Student: The target is the ribosomal silencing factor RsfS from Verrucomicrobiota: MRERFGVIEMCAHAASEKKAENLVLLDLRGISSWTDFFLIGSALSEPQLKAIASSIREQLRDRLQLQPLSVSGSPASQWIVIDYGGVVAHLFLKEKREFYAIENLWRDAPRLRGPWLDR

The starting binder is a nanobody: QLQLVESGGGLVQPGGSLRLSCEASGFTFSSYRMGWYRQAPGKQRELVAFIYTNGITLYADSVKGRFTISRDNAKNTVYLQMNSLRPEDTAIYYCAAILLSDDGTYDYWGKGTPVTVSS

Modelled complex:
């Protein structure tokens, strides 16, 4: 079993390197038995969304030898989901994030802190 | 082509239970993320429960522990089991299906099924 706390931190670092905005890292341990962590972030453009998603996938592959269980969506869909099992990354253009409001289901979940939050 | 038909709504006393069903007619039901939204008169629509393609479920805090979303891909159906109902759960409940595709995001919405919780 890979260390899932390290996976969510790597995802956050990789997203921050491509200037992902409004990064929210949710600690779901003890709240959900299905997944341990969510990362939620925004991009300002489809090219940036692509860069963020590629950064996450490349760094987890290169540093942790970890491939996603699935990837849904594309830059054109403006909402990409990268599922690593115990960690799920949601990457949106801003208006898609607001329209579907997925993160509103987690208003009271604990937030992880780190250098990515200074953005 | 894809159609969503909700059923199972009605009048129920506080503390009671209802089970909503949403049946989809389409070929790729398993590729859709499914959600239940609700809208009370004069209020904005809110997300109540969400289920991902891999079976991960999310709930609004106001319904957590009382509502359960599930899906049966073989029957092209998503369910919302609502227990311990309260007057504030009164709303029209809408089923939504969301596909994240290589060329865009496609969503479909049912017409809704009314739920009234009143003594």
């Amino acid at each position: 079993m890979r260390e899932r706390f390290g996976v969510i931190e790597m995802c956050a670092h990789a997203a921050s390197e491509k200037k992902a905005e409004n990064l929210v890292l949710l600690d779901l341990r003890g709240i959900s038995s299905w997944t341990d962590f969510f990362l939620i972030g925004s991009a300002l453009s489809e090219p940036q969304l692509k860069a963020i998603a590629s950064s996450i996938r490349e760094q987890l592959r290169d540093r942790l030898q970890l491939q996603p269980l699935s990837v849904s969506g594309s830059p054109a869909s403006q909402w990409i989901v990268i599922d690593y099992g115990g960690v799920v990354a949601h990457l949106f253009l801003k208006e898609k994030r607001e329209f579907y409001a997925i993160e509103n289901l987690w208003r009271d979940a604990p937030r992880l802190r780190g250098p990515w939050l200074d953005r | 082509q894809l159609q969503l038909v909700e059923s199972g709504g009605g009048l129920v006393q506080p503390g009671g239970s209802l089970r909503l069903s949403c049946e989809a007619s389409g070929f790729t039901f398993s590729s859709y993320r499914m959600g239940w939204y609700r809208q009370a008169p004069g209020k904005q629509r809110e997300l109540v429960a969400f289920i991902y393609t891999n079976g991960i479920t999310l709930y609004a805090d106001s319904v957590k522990g009382r509502f359960t979303i599930s899906r049966d891909n073989a029957k092209n159906t998503v369910y919302l089991q609502m227990n311990s109902l309260r007057p504030e759960d009164t709303a029209i409940y809408y089923c939504a299906a969301i596909l994240l595709s290589d060329d865009g995001t496609y969503d479909y919405w049912g017409k809704g099924t009314p739920v009234t919780v009143s003594s």

Where do they meet?

Tutor: The site includes the target's strand residues Ser72, Trp79, Val81 and His90, helical Tyr100, Ile102, Leu105 and Trp106, and loop residues Trp34 and Ser74. Numbering runs sequentially along each chain, with no antibody scheme. All structures and outcomes here are predictions, with no measurements behind them.

Student: Each candidate modifies the baseline, the best binder so far. Can I swap leucine 58 to threonine without losing binding?

Tutor: No, predicted binding drops. Leu58 in CDR2 rests against the target's Phe38, Leu105 and Trp106. With threonine, no reliable binding arrangement emerges; its hydroxyl may suit this greasy patch poorly.

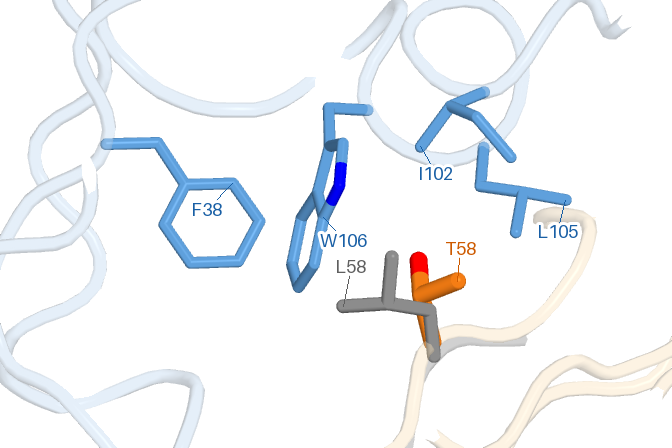
Leucine 58 to threonine, overlaid on the baseline pose near target Leu105 and Trp106, with the old side chain gray, the new orange and the target blue. Each close-up shows one of several predicted models, with close polar atoms joined by dashes; a bond that most other predictions lack is treated as absent in the text.

Student: Should I worry about isoleucine 56 to tyrosine with aspartate 102 to isoleucine?

Tutor: No, predicted binding improves, and this becomes the baseline. In CDR2, Tyr56 keeps the contact with target Trp34 and adds packing and a hydrogen bond to target Ser32. In CDR3, position 102 bonds to target Ser74 through its backbone either way, and Thr105 gains packing against target Ser77. Neither swap is tested alone here.

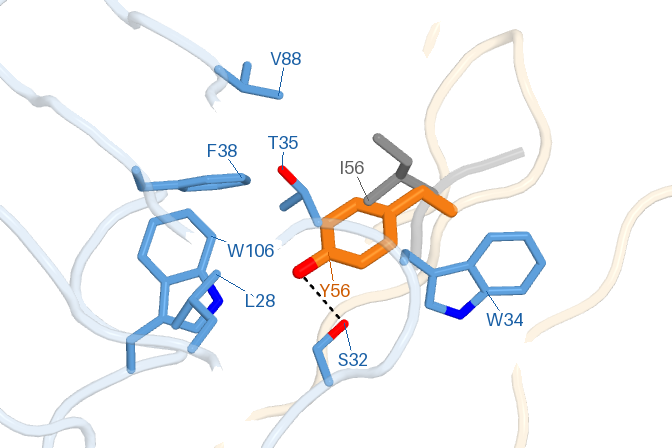
Isoleucine 56 to tyrosine, near target Ser32 and Trp34.

Student: Is asparagine 54 to aspartate with threonine 105 to serine an improvement or a regression?

Tutor: A large predicted regression, with no dependable pose. The baseline's Asn54 has no steady contact, but aspartate might repel nearby target Asp83. Serine removes a methyl from Thr105, which lies against target Ser77 and Tyr100. Either could matter.

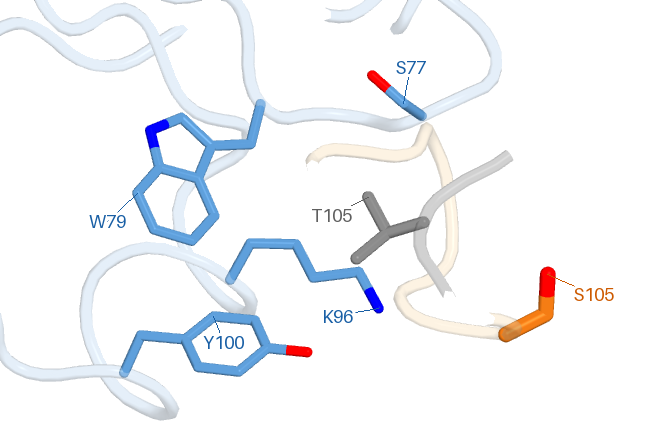
Threonine 105 to serine, overlaid on the baseline pose near target Ser77 and Tyr100.

Student: Can I order serine 101 to proline and keep binding?

Tutor: No, computed binding falls sharply. Ser101 in CDR3 makes a backbone hydrogen bond to target Ser74. Proline lacks an amide hydrogen and restricts the backbone, so it may distort the loop, though the candidate cannot be placed confidently.

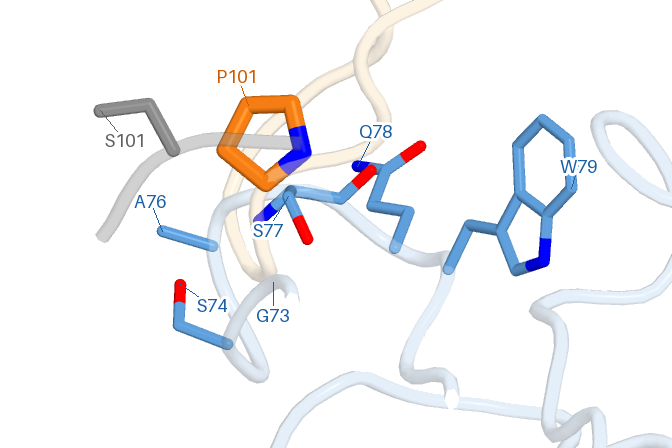
Serine 101 to proline, overlaid on the baseline pose near target Gly73 and Ser74.

Student: Should leucine 100 to threonine worry me?

Tutor: Yes, binding is predicted to worsen greatly, and the pose becomes uncertain. Leu100 in CDR3 sits against target Ser72 and Trp79. Shorter, more polar threonine probably covers that surface poorly.

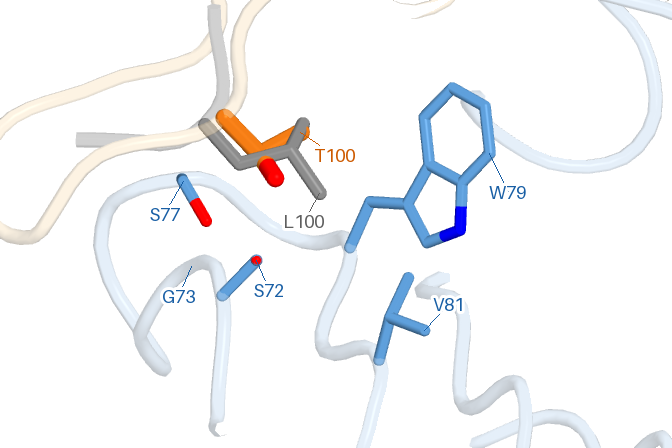
Leucine 100 to threonine, near target Ser72 and Trp79.

Student: Is phenylalanine 50 to tryptophan with leucine 58 to tyrosine a gain or a loss?

Tutor: A large predicted loss, without a trustworthy pose. The binder's Phe50 meets target Ile102, while its Leu58 meets target Leu105 and Trp106. Enlarging both may crowd this helical patch.

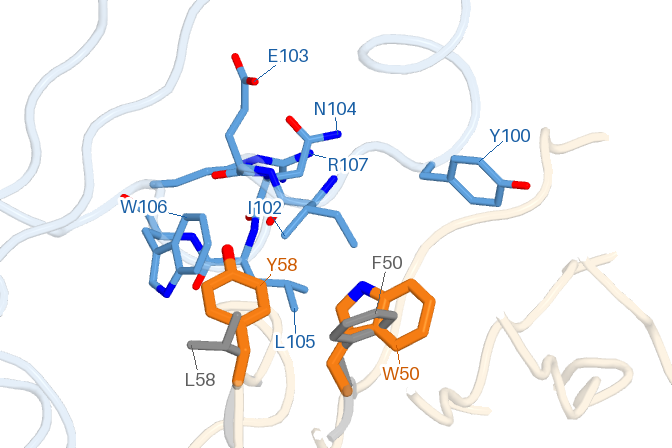
Phenylalanine 50 to tryptophan and leucine 58 to tyrosine, overlaid on the baseline pose near target Ile102, Leu105 and Trp106.

Student: Can I safely combine asparagine 54 to arginine and serine 101 to glutamine?

Tutor: No, binding is expected to drop. Arg54 gains a salt bridge to target Asp83, but Gln101 loses the backbone bond to target Ser74, and binder Thr105 loses its packing against target Ser77. The new charge pair apparently cannot offset those losses.

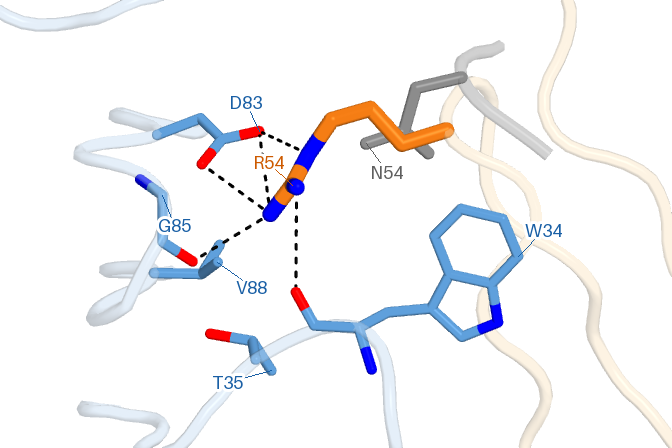
Asparagine 54 to arginine, near target Asp83 and Trp34.

Student: Should I worry about tyrosine 59 to leucine, leucine 100 to tyrosine and threonine 105 to tyrosine together?

Tutor: Yes, modelled binding is far worse, with no settled pose. Tyr59 in CDR2 only grazes target Leu105. The two new CDR3 rings may be too bulky beside target Trp79 and Tyr100, but the effects cannot be separated.

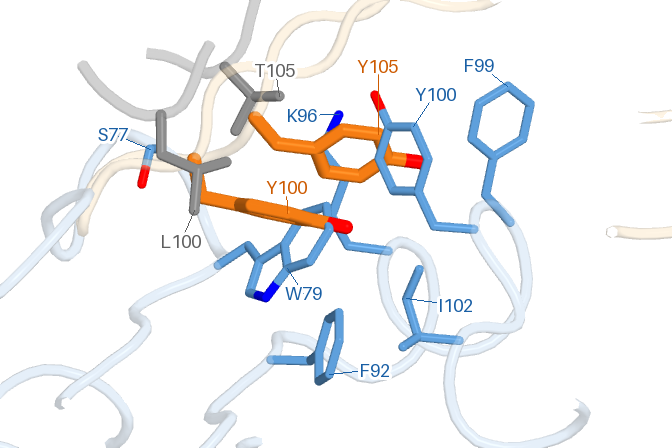
Leucine 100 to tyrosine and threonine 105 to tyrosine, overlaid on the baseline pose near target Trp79 and Tyr100.

Student: Does tyrosine 56 to glutamine with tyrosine 59 to isoleucine help or hurt?

Tutor: It hurts predicted binding badly. The binder gives up one ring lying against target Ser32 and Trp34 and another brushing target Leu105. With no reliable pose, the contacts do not explain so large a drop.

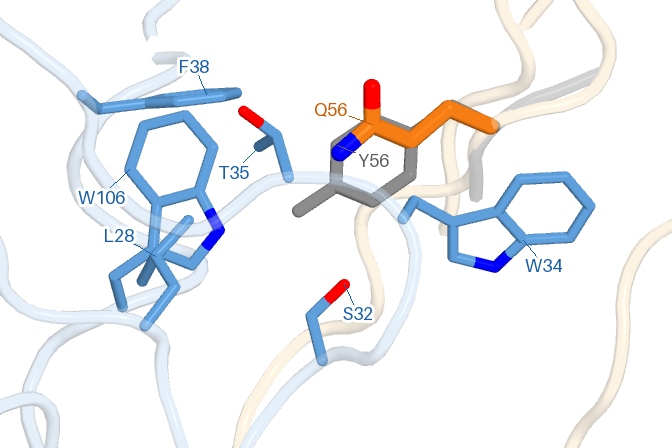
Tyrosine 56 to glutamine, overlaid on the baseline pose near target Ser32 and Trp34.

Student: Can I order serine 101 to threonine, aspartate 103 to phenylalanine and threonine 105 to histidine without losing binding?

Tutor: No, predicted binding falls steeply and the placement is uncertain. The binder's Asp103 only skims the target, but its Ser101 and Thr105 hydrogen-bond to target Ser74 and Ser77. Three larger side chains may disturb that CDR3 fit.

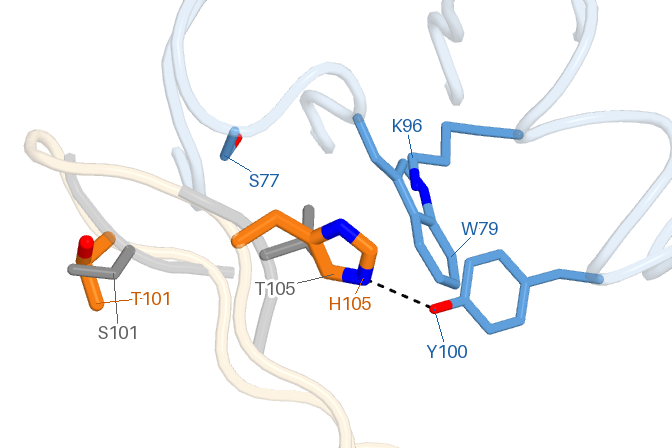
Threonine 105 to histidine and serine 101 to threonine, with target Ser77, Trp79 and Tyr100.

Student: Should arginine 33 to phenylalanine worry me?

Tutor: No, predicted binding improves greatly, making this the baseline. Arg33 in CDR1 hydrogen-bonds to target Ser72, whereas Phe33 nestles against target Trp79 and Val81. This lone swap suggests that a nonpolar ring suits that hydrophobic surface better than a charged group, which is costly to bury.

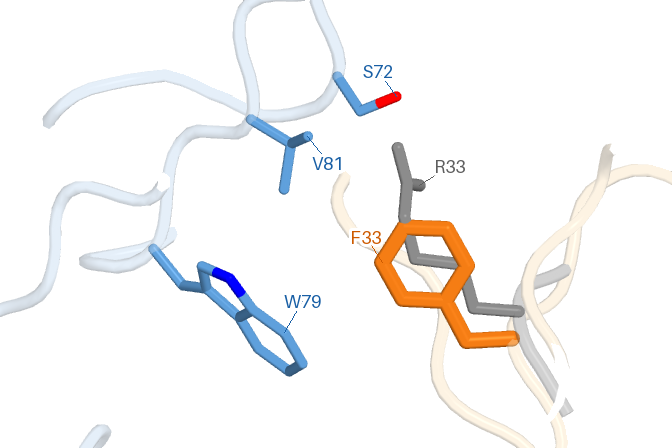
Arginine 33 to phenylalanine, near target Ser72, Trp79 and Val81.

Student: Are tyrosine 56 to glycine, leucine 99 to glycine and isoleucine 102 to aspartate together an improvement or a regression?

Tutor: Neither; predicted binding is about level, so the baseline stays. Gly56 loses target Ser32 and hardly reaches target Trp34. Binder position 99 has no steady contact either way, and 102 keeps its backbone bond. New hydrogen bonds may compensate: binder Asn54, Thr57 and Ser101 to target Asp83, Trp34 and Ser74, respectively.

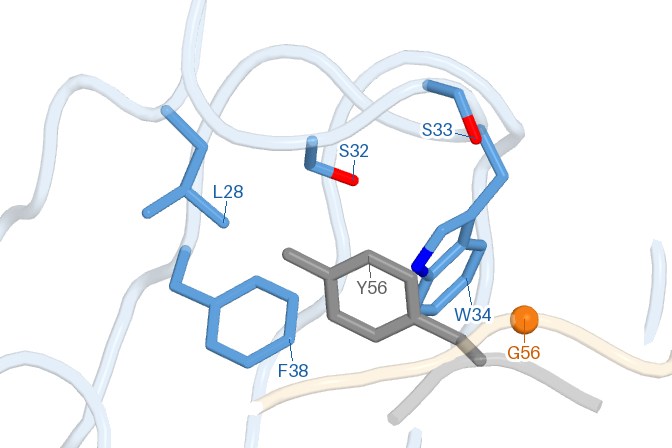
Tyrosine 56 to glycine, near target Ser32 and Trp34.

Student: Can I safely order tyrosine 56 to isoleucine alone?

Tutor: No, computed binding drops. Ile56 still meets target Trp34 but loses target Ser32. The binder's Asn54 also loses its packing against that tryptophan, although its Ser101 regains a backbone bond. Tyrosine's reach and hydroxyl plausibly give it the edge over isoleucine.

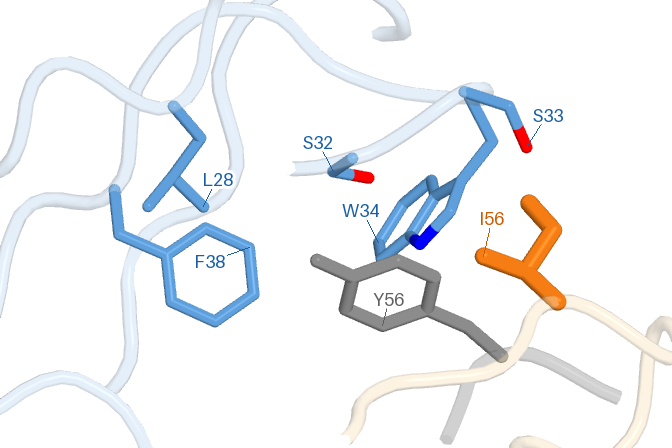
Tyrosine 56 to isoleucine, near target Ser32 and Trp34.

Student: Is isoleucine 98 to tryptophan cause for concern?

Tutor: Yes, predicted binding is far worse. Either CDR3 residue contacts target Trp79 and Tyr100. Binder Phe50 gains packing with target Trp79, but binder Thr105 and Asn54 lose theirs with target Tyr100 and Trp34. The larger ring may shift the interface.

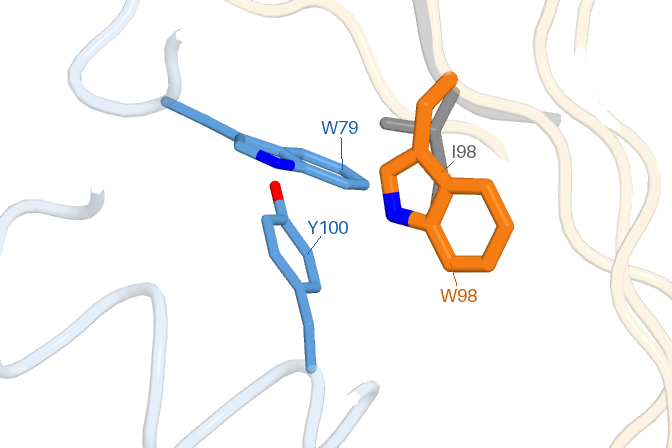
Isoleucine 98 to tryptophan, near target Trp79 and Tyr100.

Student: Is tyrosine 52 to glutamine with glycine 104 to asparagine a step forward or back?

Tutor: A predicted step back. Tyr52 in CDR2 leans on target Trp34 and His90 and hydrogen-bonds to the histidine; glutamine makes only glancing contacts. Binder position 104 stays peripheral. Losing the ring is the likelier cause, and a bond gained between binder Asn54 and target Asp83 does not rescue the pair.

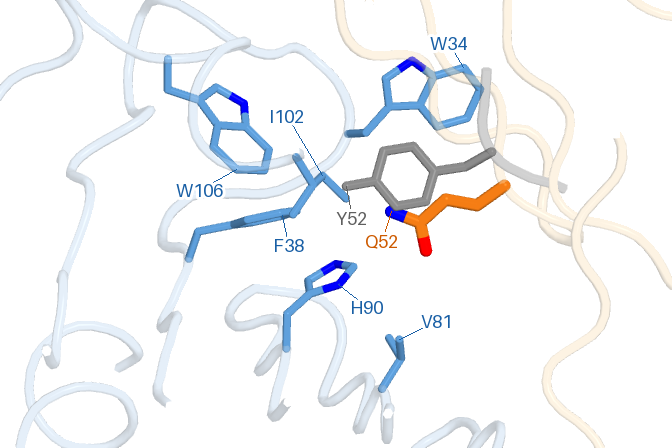
Tyrosine 52 to glutamine, near target Trp34 and His90.

Student: Can I combine leucine 100 to phenylalanine and threonine 105 to serine and keep binding?

Tutor: No, expect a large drop, with no convincing pose. Besides its packing, the baseline's Leu100 bonds backbone to backbone with target Gly73. A rigid ring might upset that fit, while serine might lose contact with target Tyr100.

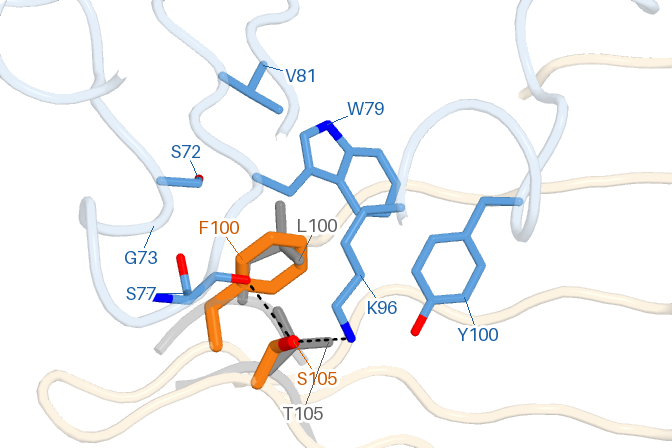
Leucine 100 to phenylalanine and threonine 105 to serine, near target Gly73, Trp79 and Tyr100.

Student: Should I worry about tyrosine 59 to methionine, leucine 100 to arginine and serine 101 to asparagine?

Tutor: Yes, modelled binding worsens greatly. Binder positions 59 and 101 make only faint contact before and after. Arg100 keeps the packing with target Ser72 and Trp79 and hydrogen-bonds to both, but loses the bond to target Gly73. Burying its charge may cost more than the new bonds repay.

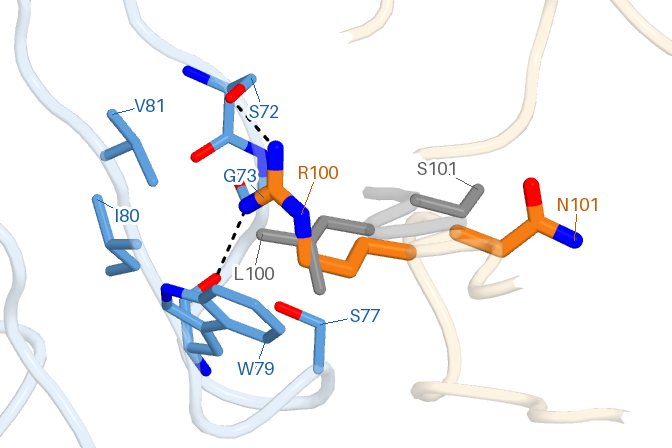
Leucine 100 to arginine and serine 101 to asparagine, near target Ser72 and Trp79.

Student: Are tyrosine 56 to asparagine, leucine 58 to alanine and threonine 105 to valine together an improvement or a regression?

Tutor: A predicted improvement, and all three carry forward. Asn56 retains target Trp34 but loses Ser32, and Ala58 still meets target Leu105 and Trp106. Val105 rests against target Ser77, giving up threonine's hydrogen bond there and its packing with target Tyr100. Binder Ser101 regains its bond to target Ser74, and binder Asp61 touches target Asp108 despite their like charges. Smaller side chains may allow a closer fit, but the contacts single out no cause.

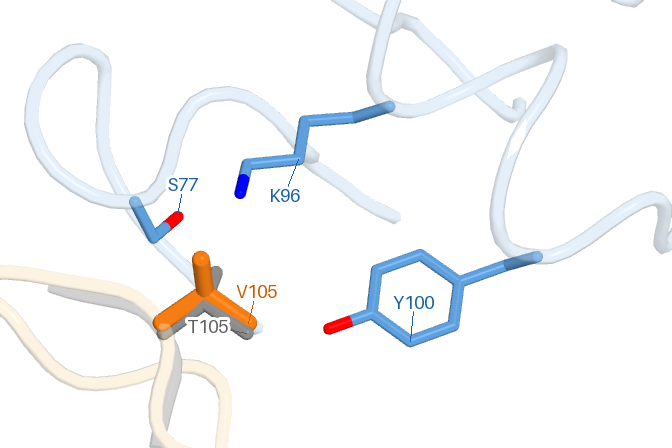
Threonine 105 to valine, near target Ser77, Lys96 and Tyr100.

Student: Which design is best overall?

Tutor: That candidate: QLQLVESGGGLVQPGGSLRLSCEASGFTFSSYFMGWYRQAPGKQRELVAFIYTNGNTAYADSVKGRFTISRDNAKNTVYLQMNSLRPEDTAIYYCAAILLSIDGVYDYWGKGTPVTVSS

It differs from the start by arginine 33 to phenylalanine, isoleucine 56 to asparagine, leucine 58 to alanine, aspartate 102 to isoleucine and threonine 105 to valine. Its interface is confidently modelled, and its predicted binding is far better than the start's.

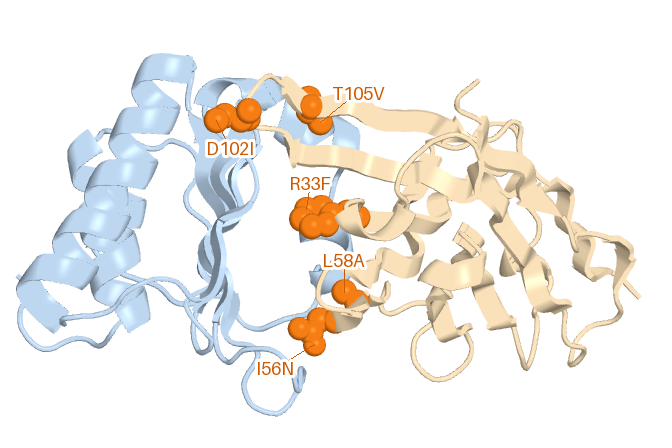
The final complex, with the target pale blue, the binder pale orange and side chains that differ from the start as orange spheres.

Student: What does this target want from a binder?

Tutor: The predictions favor well-fitted nonpolar side chains around target Trp79: the binder's Phe33, Ile98 and Leu100. They also favor keeping binder Tyr52 against target His90, binder Phe50 against target Ile102, and a CDR3 backbone that can bond to target Ser74. Framework residues Tyr37, Arg45, Leu47 and Trp109 contact the target's helical patch, though no swap tests them.

Binder position 56 is more permissive, depending on its neighbors. Asparagine there works with alanine at 58 and valine at 105, a combination supported only as a set.

On the binder, the predictions argue against arginine at 33, threonine at 58 or 100, tryptophan at 98 and proline at 101. Combinations with rings at 58, 100 or 105, or arginine at 100, also fare badly. Here they favor a good fit over simply adding hydrogen bonds or salt bridges.